The target is an ANTAR domain-containing protein from Streptomyces.

Target sequence: MSGGAADESVELEQLRRAMETRPVIDQAKGVLMAAYSLTPDDAWTVLVTVSQHSNTKLNSVAEEIVASTQEGVVDGRLRSVIEAALKQLRSP

Starting minibinder sequence: SEPESPFSPKVMLENVKRQIKTADKEEMKELIEVVEGLIENVPKKYRSDFKAALAEAKERLKKLEAAEQ

This is the structural model for those sequences.
């Protein structure tokens, strides 16, 4: 629809540019796929949603997610935002 | 008490092993990349388990590719 399409277009362009710096973003996508049994498309949607709702650059979100697997501890705020994104994905 | 984290290596390993059992060829290629990344990022004591899963995925991919010939 026209009302939301312009914001999504800008958002998609930002995401396309971020894909050009992909190593950590790809790793984070894989972590989400393994942690939550997500398809690649759903893992990507969760990453984008977390970035948008936490007002945090996609690369920074990805770095935090990857770091969580190394430390065995996820920041409570990050976990809550991820879980909210998962609920949004499954319950529009 | 908190439930076990989705980011725990045991949870992620179980999920990946389940997916490896049912993946088609293209899904298997993607899982191999996922597991390779996880090996780099999980605590050292879990790396052998993820390496075993990687080997299984690579074996299954070879069988999937051979079936096309």
């Amino acid at each position: 629809m026209s009302g939301g399409a312009a914001d999504e277009s800008v958002e998609l362009e930002q995401l396309r540019r971020a894909m050009e710096t992909r190593p950590v973003i790809d790793q984070a996508k894989g972590v989400l796929m393994a942690a939550y049994s997500l398809t690649p498309d759903d893992a990507w949607t969760v990453l984008v949603t977390v970035s948008q709702h936490s007002n945090t650059k996609l690369n920074s979100v990805a770095e935090e997610i990857v770091a969580s697997t190394q430390e065995g501890v996820v920041d409570g705020r990050l976990r809550s935002v991820i879980e909210a994104a998962l609920k949004q994905l499954r319950s529009p | 008490s908190e439930p076990e984290s989705p980011f725990s290596p045991k949870v992620m390993l179980e999920n990946v092993k389940r997916q490896i059992k049912t993946a088609d060829k293209e899904e298997m290629k993607e899982l191999i990349e996922v597991v390779e990344g996880l090996i780099e990022n999980v605590p050292k004591k879990y790396r052998s388990d993820f390496k075993a899963a990687l080997a299984e995925a690579k074996e299954r991919l070879k069988k999937l590719e051979a079936a096309e010939q």

All structures and binding outcomes described here are computed predictions, not measurements.

## Trial 1: P3S+S8D+N41L

With P3S+S8D+N41L, predicted binding improves over the starting design, and the variant becomes the parent, the design on which further mutations are made. On binder helix 2, N41 hydrogen-bonds to target Q27 and Q70 and rests against V66, whereas leucine packs against Q27. Those hydrogen bonds therefore seem dispensable. Binder loop positions 3 and 8 make no stable contact, but may share the credit.

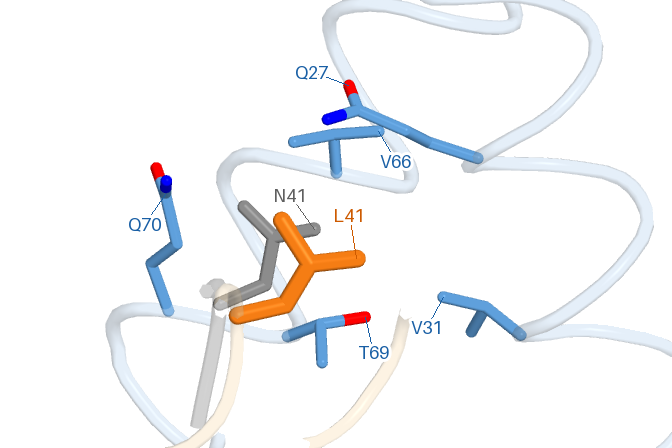
N41L near target Q27, V66 and Q70, with the old side chain gray, the new one orange and target residues blue. Only one of the repeated predictions is pictured each time, with dashes for its possible hydrogen bonds; the description keeps to bonds found in a majority of the models.

## Trial 2: E36P+P43N

The E36P+P43N variant is predicted to perform on par with the parent, which is retained. Proline in helix 2 removes a salt bridge to target R22, and the loop asparagine gives up glancing contact with target T69 and Q70. Neither interaction appears essential.

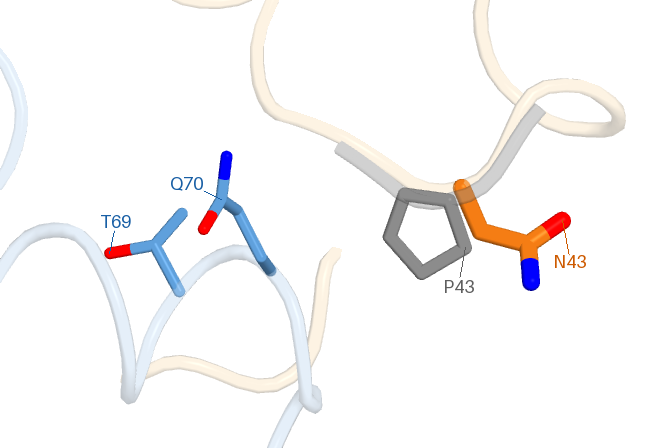
P43N beside target T69 and Q70.

## Trial 3: P6W+N15H+E40W

As modelled, P6W+N15H+E40W may well bind far less tightly than the parent. Loop position 6 trades target Y36 for V74, and the neighbouring binder F7 loses target I82, suggesting that tryptophan displaces the loop. Binder H15 preserves the hydrogen bonds of N15, and W40 only grazes the target, although neither can be cleared of blame.

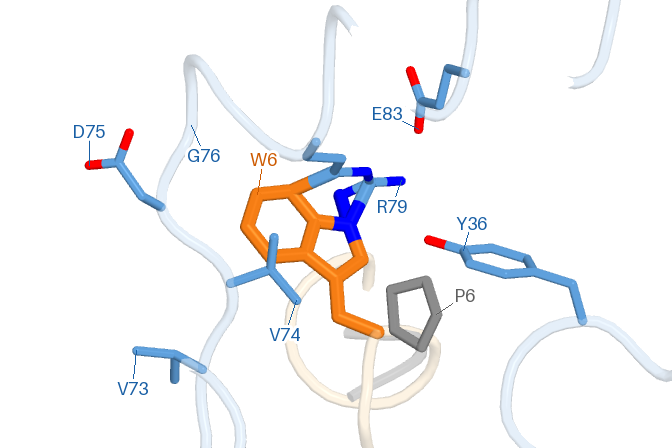
P6W near target Y36, V74 and R79.

## Trial 4: F7S+M12I+V34T

For F7S+M12I+V34T, the prediction is sharply reduced binding, with no reliable placement on the target. In the parent, loop residue F7 fills a largely hydrophobic target pocket formed by V31, L32, A35, Y36, I65, S68, V74 and I82. Binder M12 covers target A34 and A35, and binder V34 covers target G30 and M33. A small, polar serine in place of the ring is a plausible cause, though it is not tested alone.

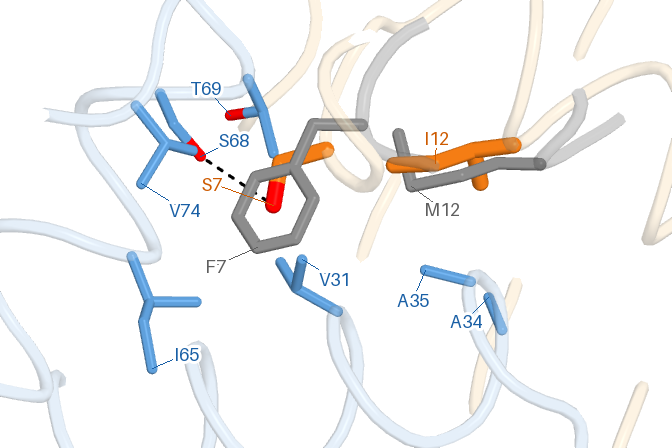
F7S+M12I among target V31, A34, A35, I65 and V74.

## Trial 5: S5I+F7V+G37E

When introduced into the parent, S5I+F7V+G37E severely impairs predicted binding. Valine at position 7 reaches only target T69, leaving the pocket vacant, while binder positions 5 and 37 remain marginal. Hydrophobicity at position 7 is apparently insufficient without the reach of phenylalanine.

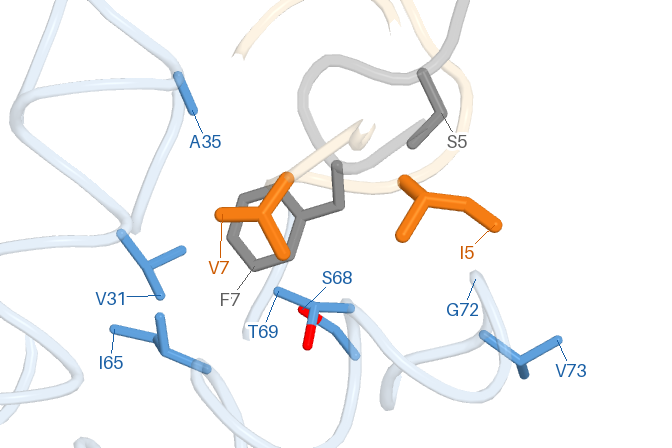
S5I+F7V near target V31, A35, T69 and V73.

## Trial 6: S5M+N15L+E30L

The computed outcome of S5M+N15L+E30L is a greatly destabilized complex, with no credible bound arrangement. In the parent, N15 on helix 1 hydrogen-bonds to the backbone of target A34 and A35, which a leucine side chain cannot do. This may explain the loss, although binder S5 and E30, the latter lying against target P40, also change.

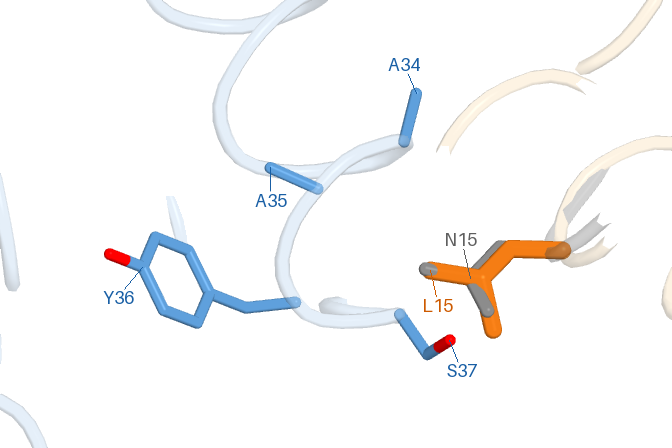
N15L, superimposed on the parent's pose, beside target A34, A35, Y36 and S37.

## Trial 7: L38F+L41S

With L38F+L41S, predicted binding deteriorates markedly. On helix 2, F38 extends its contact from target V31 to G30 and A34, while S41 exchanges packing against target Q27 for hydrogen bonds to T69. Added contacts need not help: the ring may crowd the target helix, and serine sacrifices nonpolar surface.

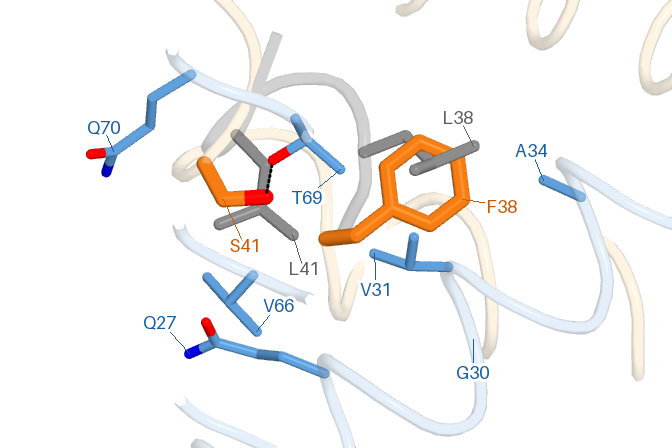
L38F+L41S facing target Q27, G30, V31, A34 and T69.

## Trial 8: E27R+G37L

The E27R+G37L variant is predicted to perform better than the parent and replaces it. Both helix 2 positions previously offer little contact. Now the long arginine hydrogen-bonds to the backbone of target L38, and leucine, which also favors a helix more than glycine does, packs against target Q27. Binder M12 additionally regains a contact with target T69 that the starting design has.

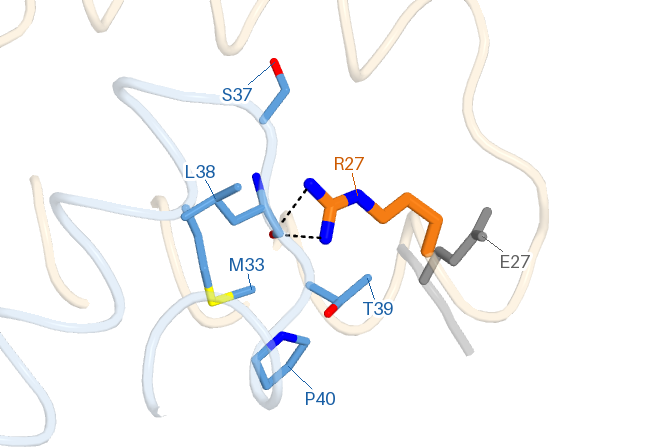
E27R near target S37, L38 and P40.

## Trial 9: R27M+V34M

By prediction, R27M+V34M may well bind as tightly as the parent, and it is not adopted. Binder M27 replaces the backbone hydrogen bond with packing against target P40, perhaps an even exchange. Binder M34 covers target G30 and M33 just as valine does.

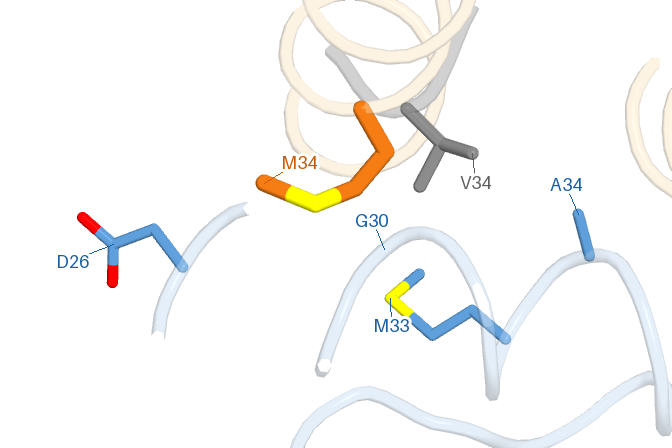
V34M opposite target G30 and M33.

## Trial 10: Q19L+L37G

For Q19L+L37G, the prediction is reduced binding. Leucine at position 19 on helix 1 still touches target S37 but cannot hydrogen-bond to it, and the return to glycine removes packing against target Q27. Either loss could be responsible.

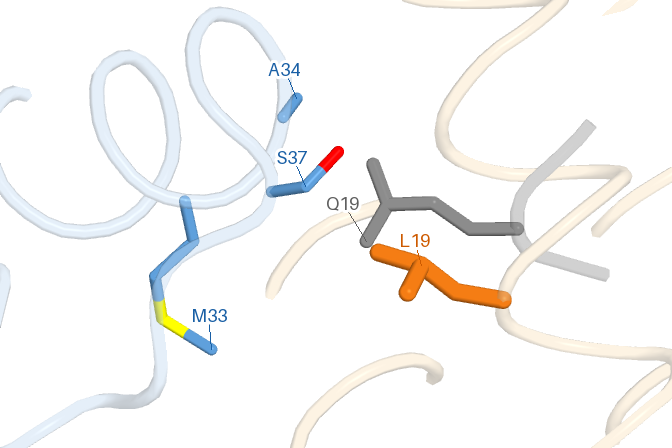
Q19L beside target M33, A34 and S37.

## Trial 11: Q19I+R27G

Introducing Q19I+R27G strongly impairs modelled binding. The hydrogen bonds to target S37 and the L38 backbone both disappear, and binder F7, M12 and V16 each lose some packing. Releasing this target loop may loosen the wider interface.

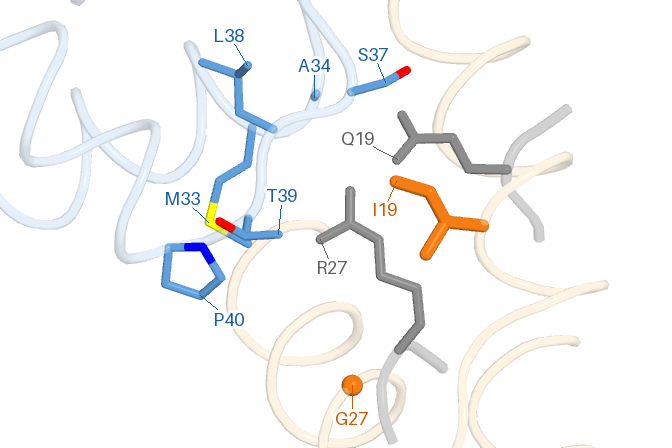
Q19I+R27G near target M33, S37 and L38.

## Trial 12: M12Y+Q19F

The expected outcome of M12Y+Q19F is a much less stable complex. On helix 1, Y12 keeps the contacts of methionine and adds a hydrogen bond to target T69, while F19 loses the one to target S37. Binder F7, V16 and L38 all lose contacts, as though the larger rings prop the surfaces apart.

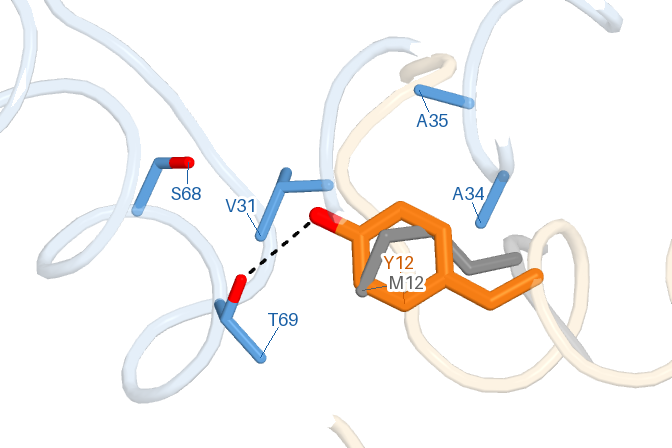
M12Y against target A34, A35 and T69.

## Trial 13: S5M+D8L

With S5M+D8L, computed binding deteriorates relative to the parent. In the binder loop, M5 loses the packing of serine against target V73, while L8 settles against target G72. Extra hydrophobicity seems unhelpful at this edge, but the contacts do not clearly explain why.

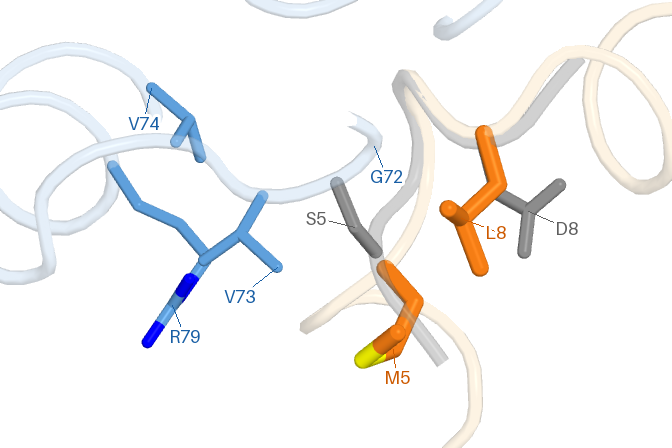
S5M+D8L near target G72 and V73.

## Trial 14: M12F+L38F

The M12F+L38F variant is predicted to perform far worse than the parent, and no dependable complex emerges. In the parent, M12 lies against target A34, A35 and T69, and L38 against target V31. Together with trials 7 and 12, this suggests little room for rigid rings here.

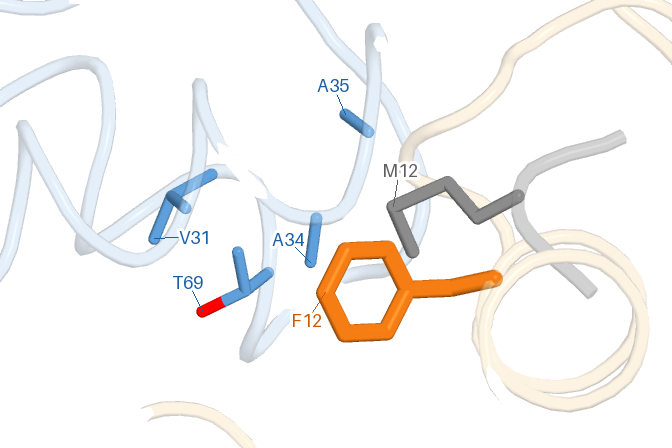
M12F with target V31, A34, A35 and T69.

## Trial 15: Q19D+A53L

As modelled, Q19D+A53L may well bind more tightly than the parent, and it is carried forward. The shorter aspartate retains the hydrogen bond to target S37 without packing against it. Binder L53, on helix 3, has no stable target contact and might act through the fold. Since binder L38 also loses target V31, the contacts do not explain the gain.

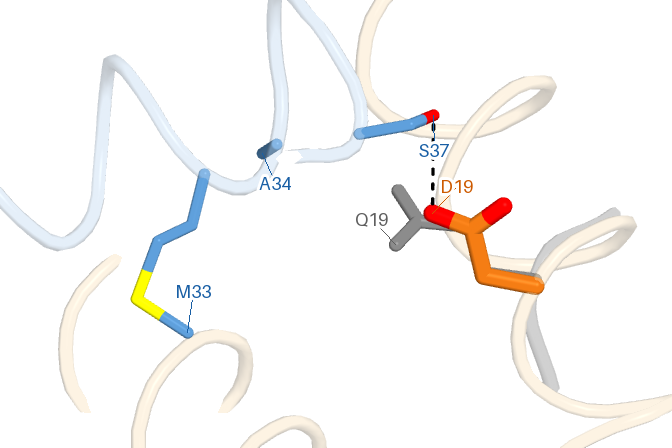
Q19D beside target M33, A34 and S37.

## Trial 16: F7Y+M12H

For F7Y+M12H, the prediction is greatly reduced binding. Tyrosine hydrogen-bonds to target Y36 but loses V31, L32, I65 and I82, and histidine loses target T69. The added hydroxyl plausibly keeps the ring from seating in the nonpolar pocket, though histidine may contribute to the decline.

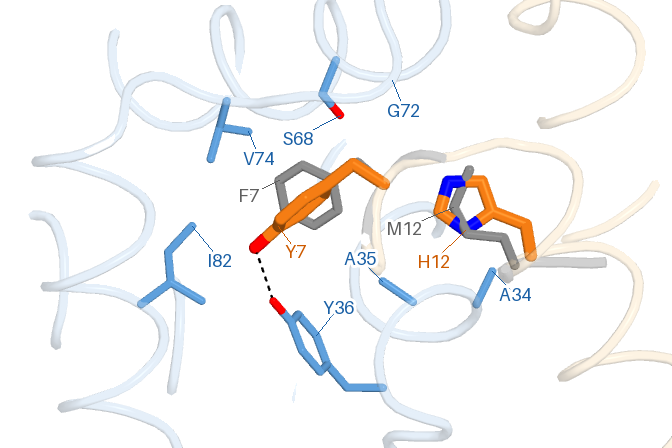
F7Y+M12H near target A34, A35, Y36 and I82.

## Trial 17: P9N+L37Y

When introduced, P9N+L37Y has no appreciable effect on predicted binding, so the parent stands. On helix 1, N9 gains a hydrogen bond to the backbone of target T69. Binder Y37 keeps target Q27 and exchanges R22 for D26, suggesting that this position has room for a ring.

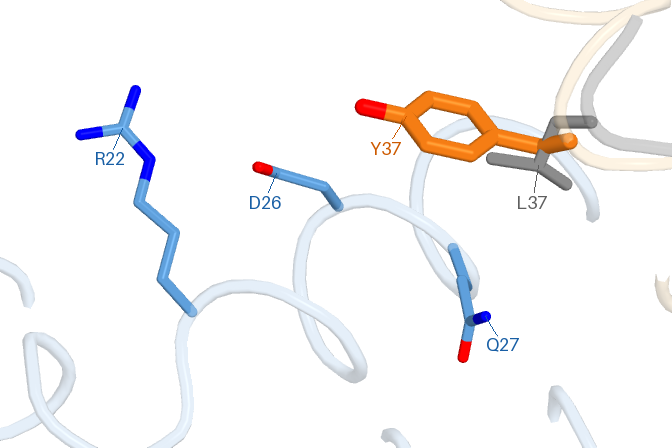
L37Y beside target R22, D26 and Q27.

## Trial 18: S5W+R27V+E30M

The computed outcome of S5W+R27V+E30M is a destabilized complex. Tryptophan adds packing and hydrogen bonds to the backbone of target S68 and V73, and methionine adds contact with target M33. However, valine forfeits the bond to target L38, and binder F7 loses target V74. These losses may outweigh the gains.

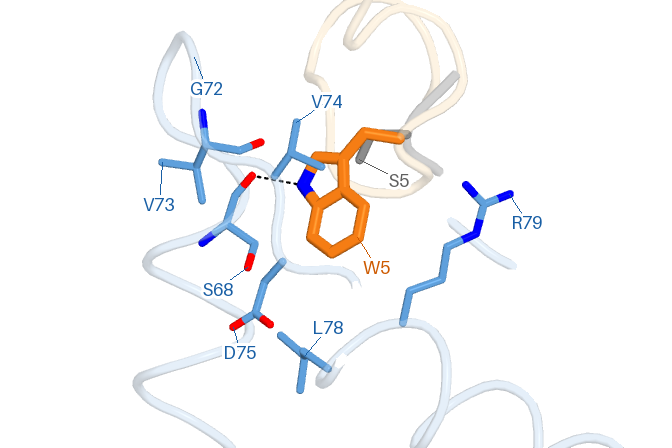
S5W among target S68, V73, V74 and R79.

## The resulting design

The best design is that of trial 15, which carries P3S+S8D+Q19D+E27R+G37L+N41L+A53L. It is predicted to bind far better than the starting design, with a confidently modelled interface.

Final sequence: SESESPFDPKVMLENVKRDIKTADKERMKELIEVVELLIELVPKKYRSDFKALLAEAKERLKKLEAAEQ

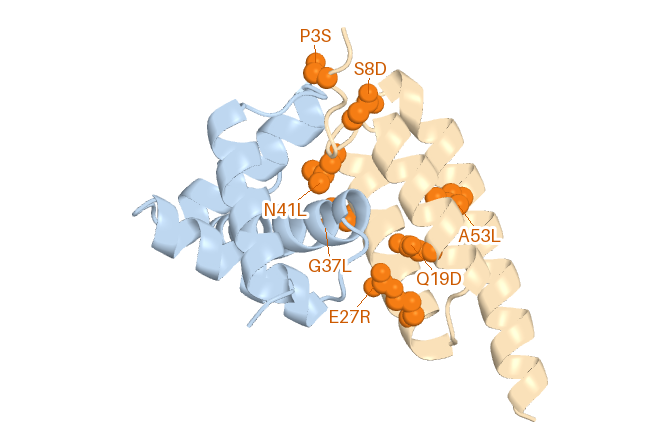
The final complex, with the target pale blue, the binder pale orange and side chains that differ from the start as orange spheres.

Because mutations are always tested in combination, preferences at single positions remain inferences. The predictions favor phenylalanine at binder position 7 for the hydrophobic pocket, flexible methionine at 12 over target A34 and A35, and asparagine at 15 to bond with their backbone. On helix 2, they favor nonpolar side chains: valine or methionine at 34, leucine at 38, and, against target Q27, leucine at 41 with leucine or tyrosine at 37. Along the target loop, they favor a hydrogen-bonding residue such as aspartate at binder position 19, and a side chain at 27 long enough to reach target L38 or P40.

The predictions disfavor smaller or more polar residues at binder position 7, rings at 12 or 38, hydrophobic replacements at 15 or 19, and bulky additions at 5 or 6. New contacts appear to count for less than preserving the fit around binder F7 and M12.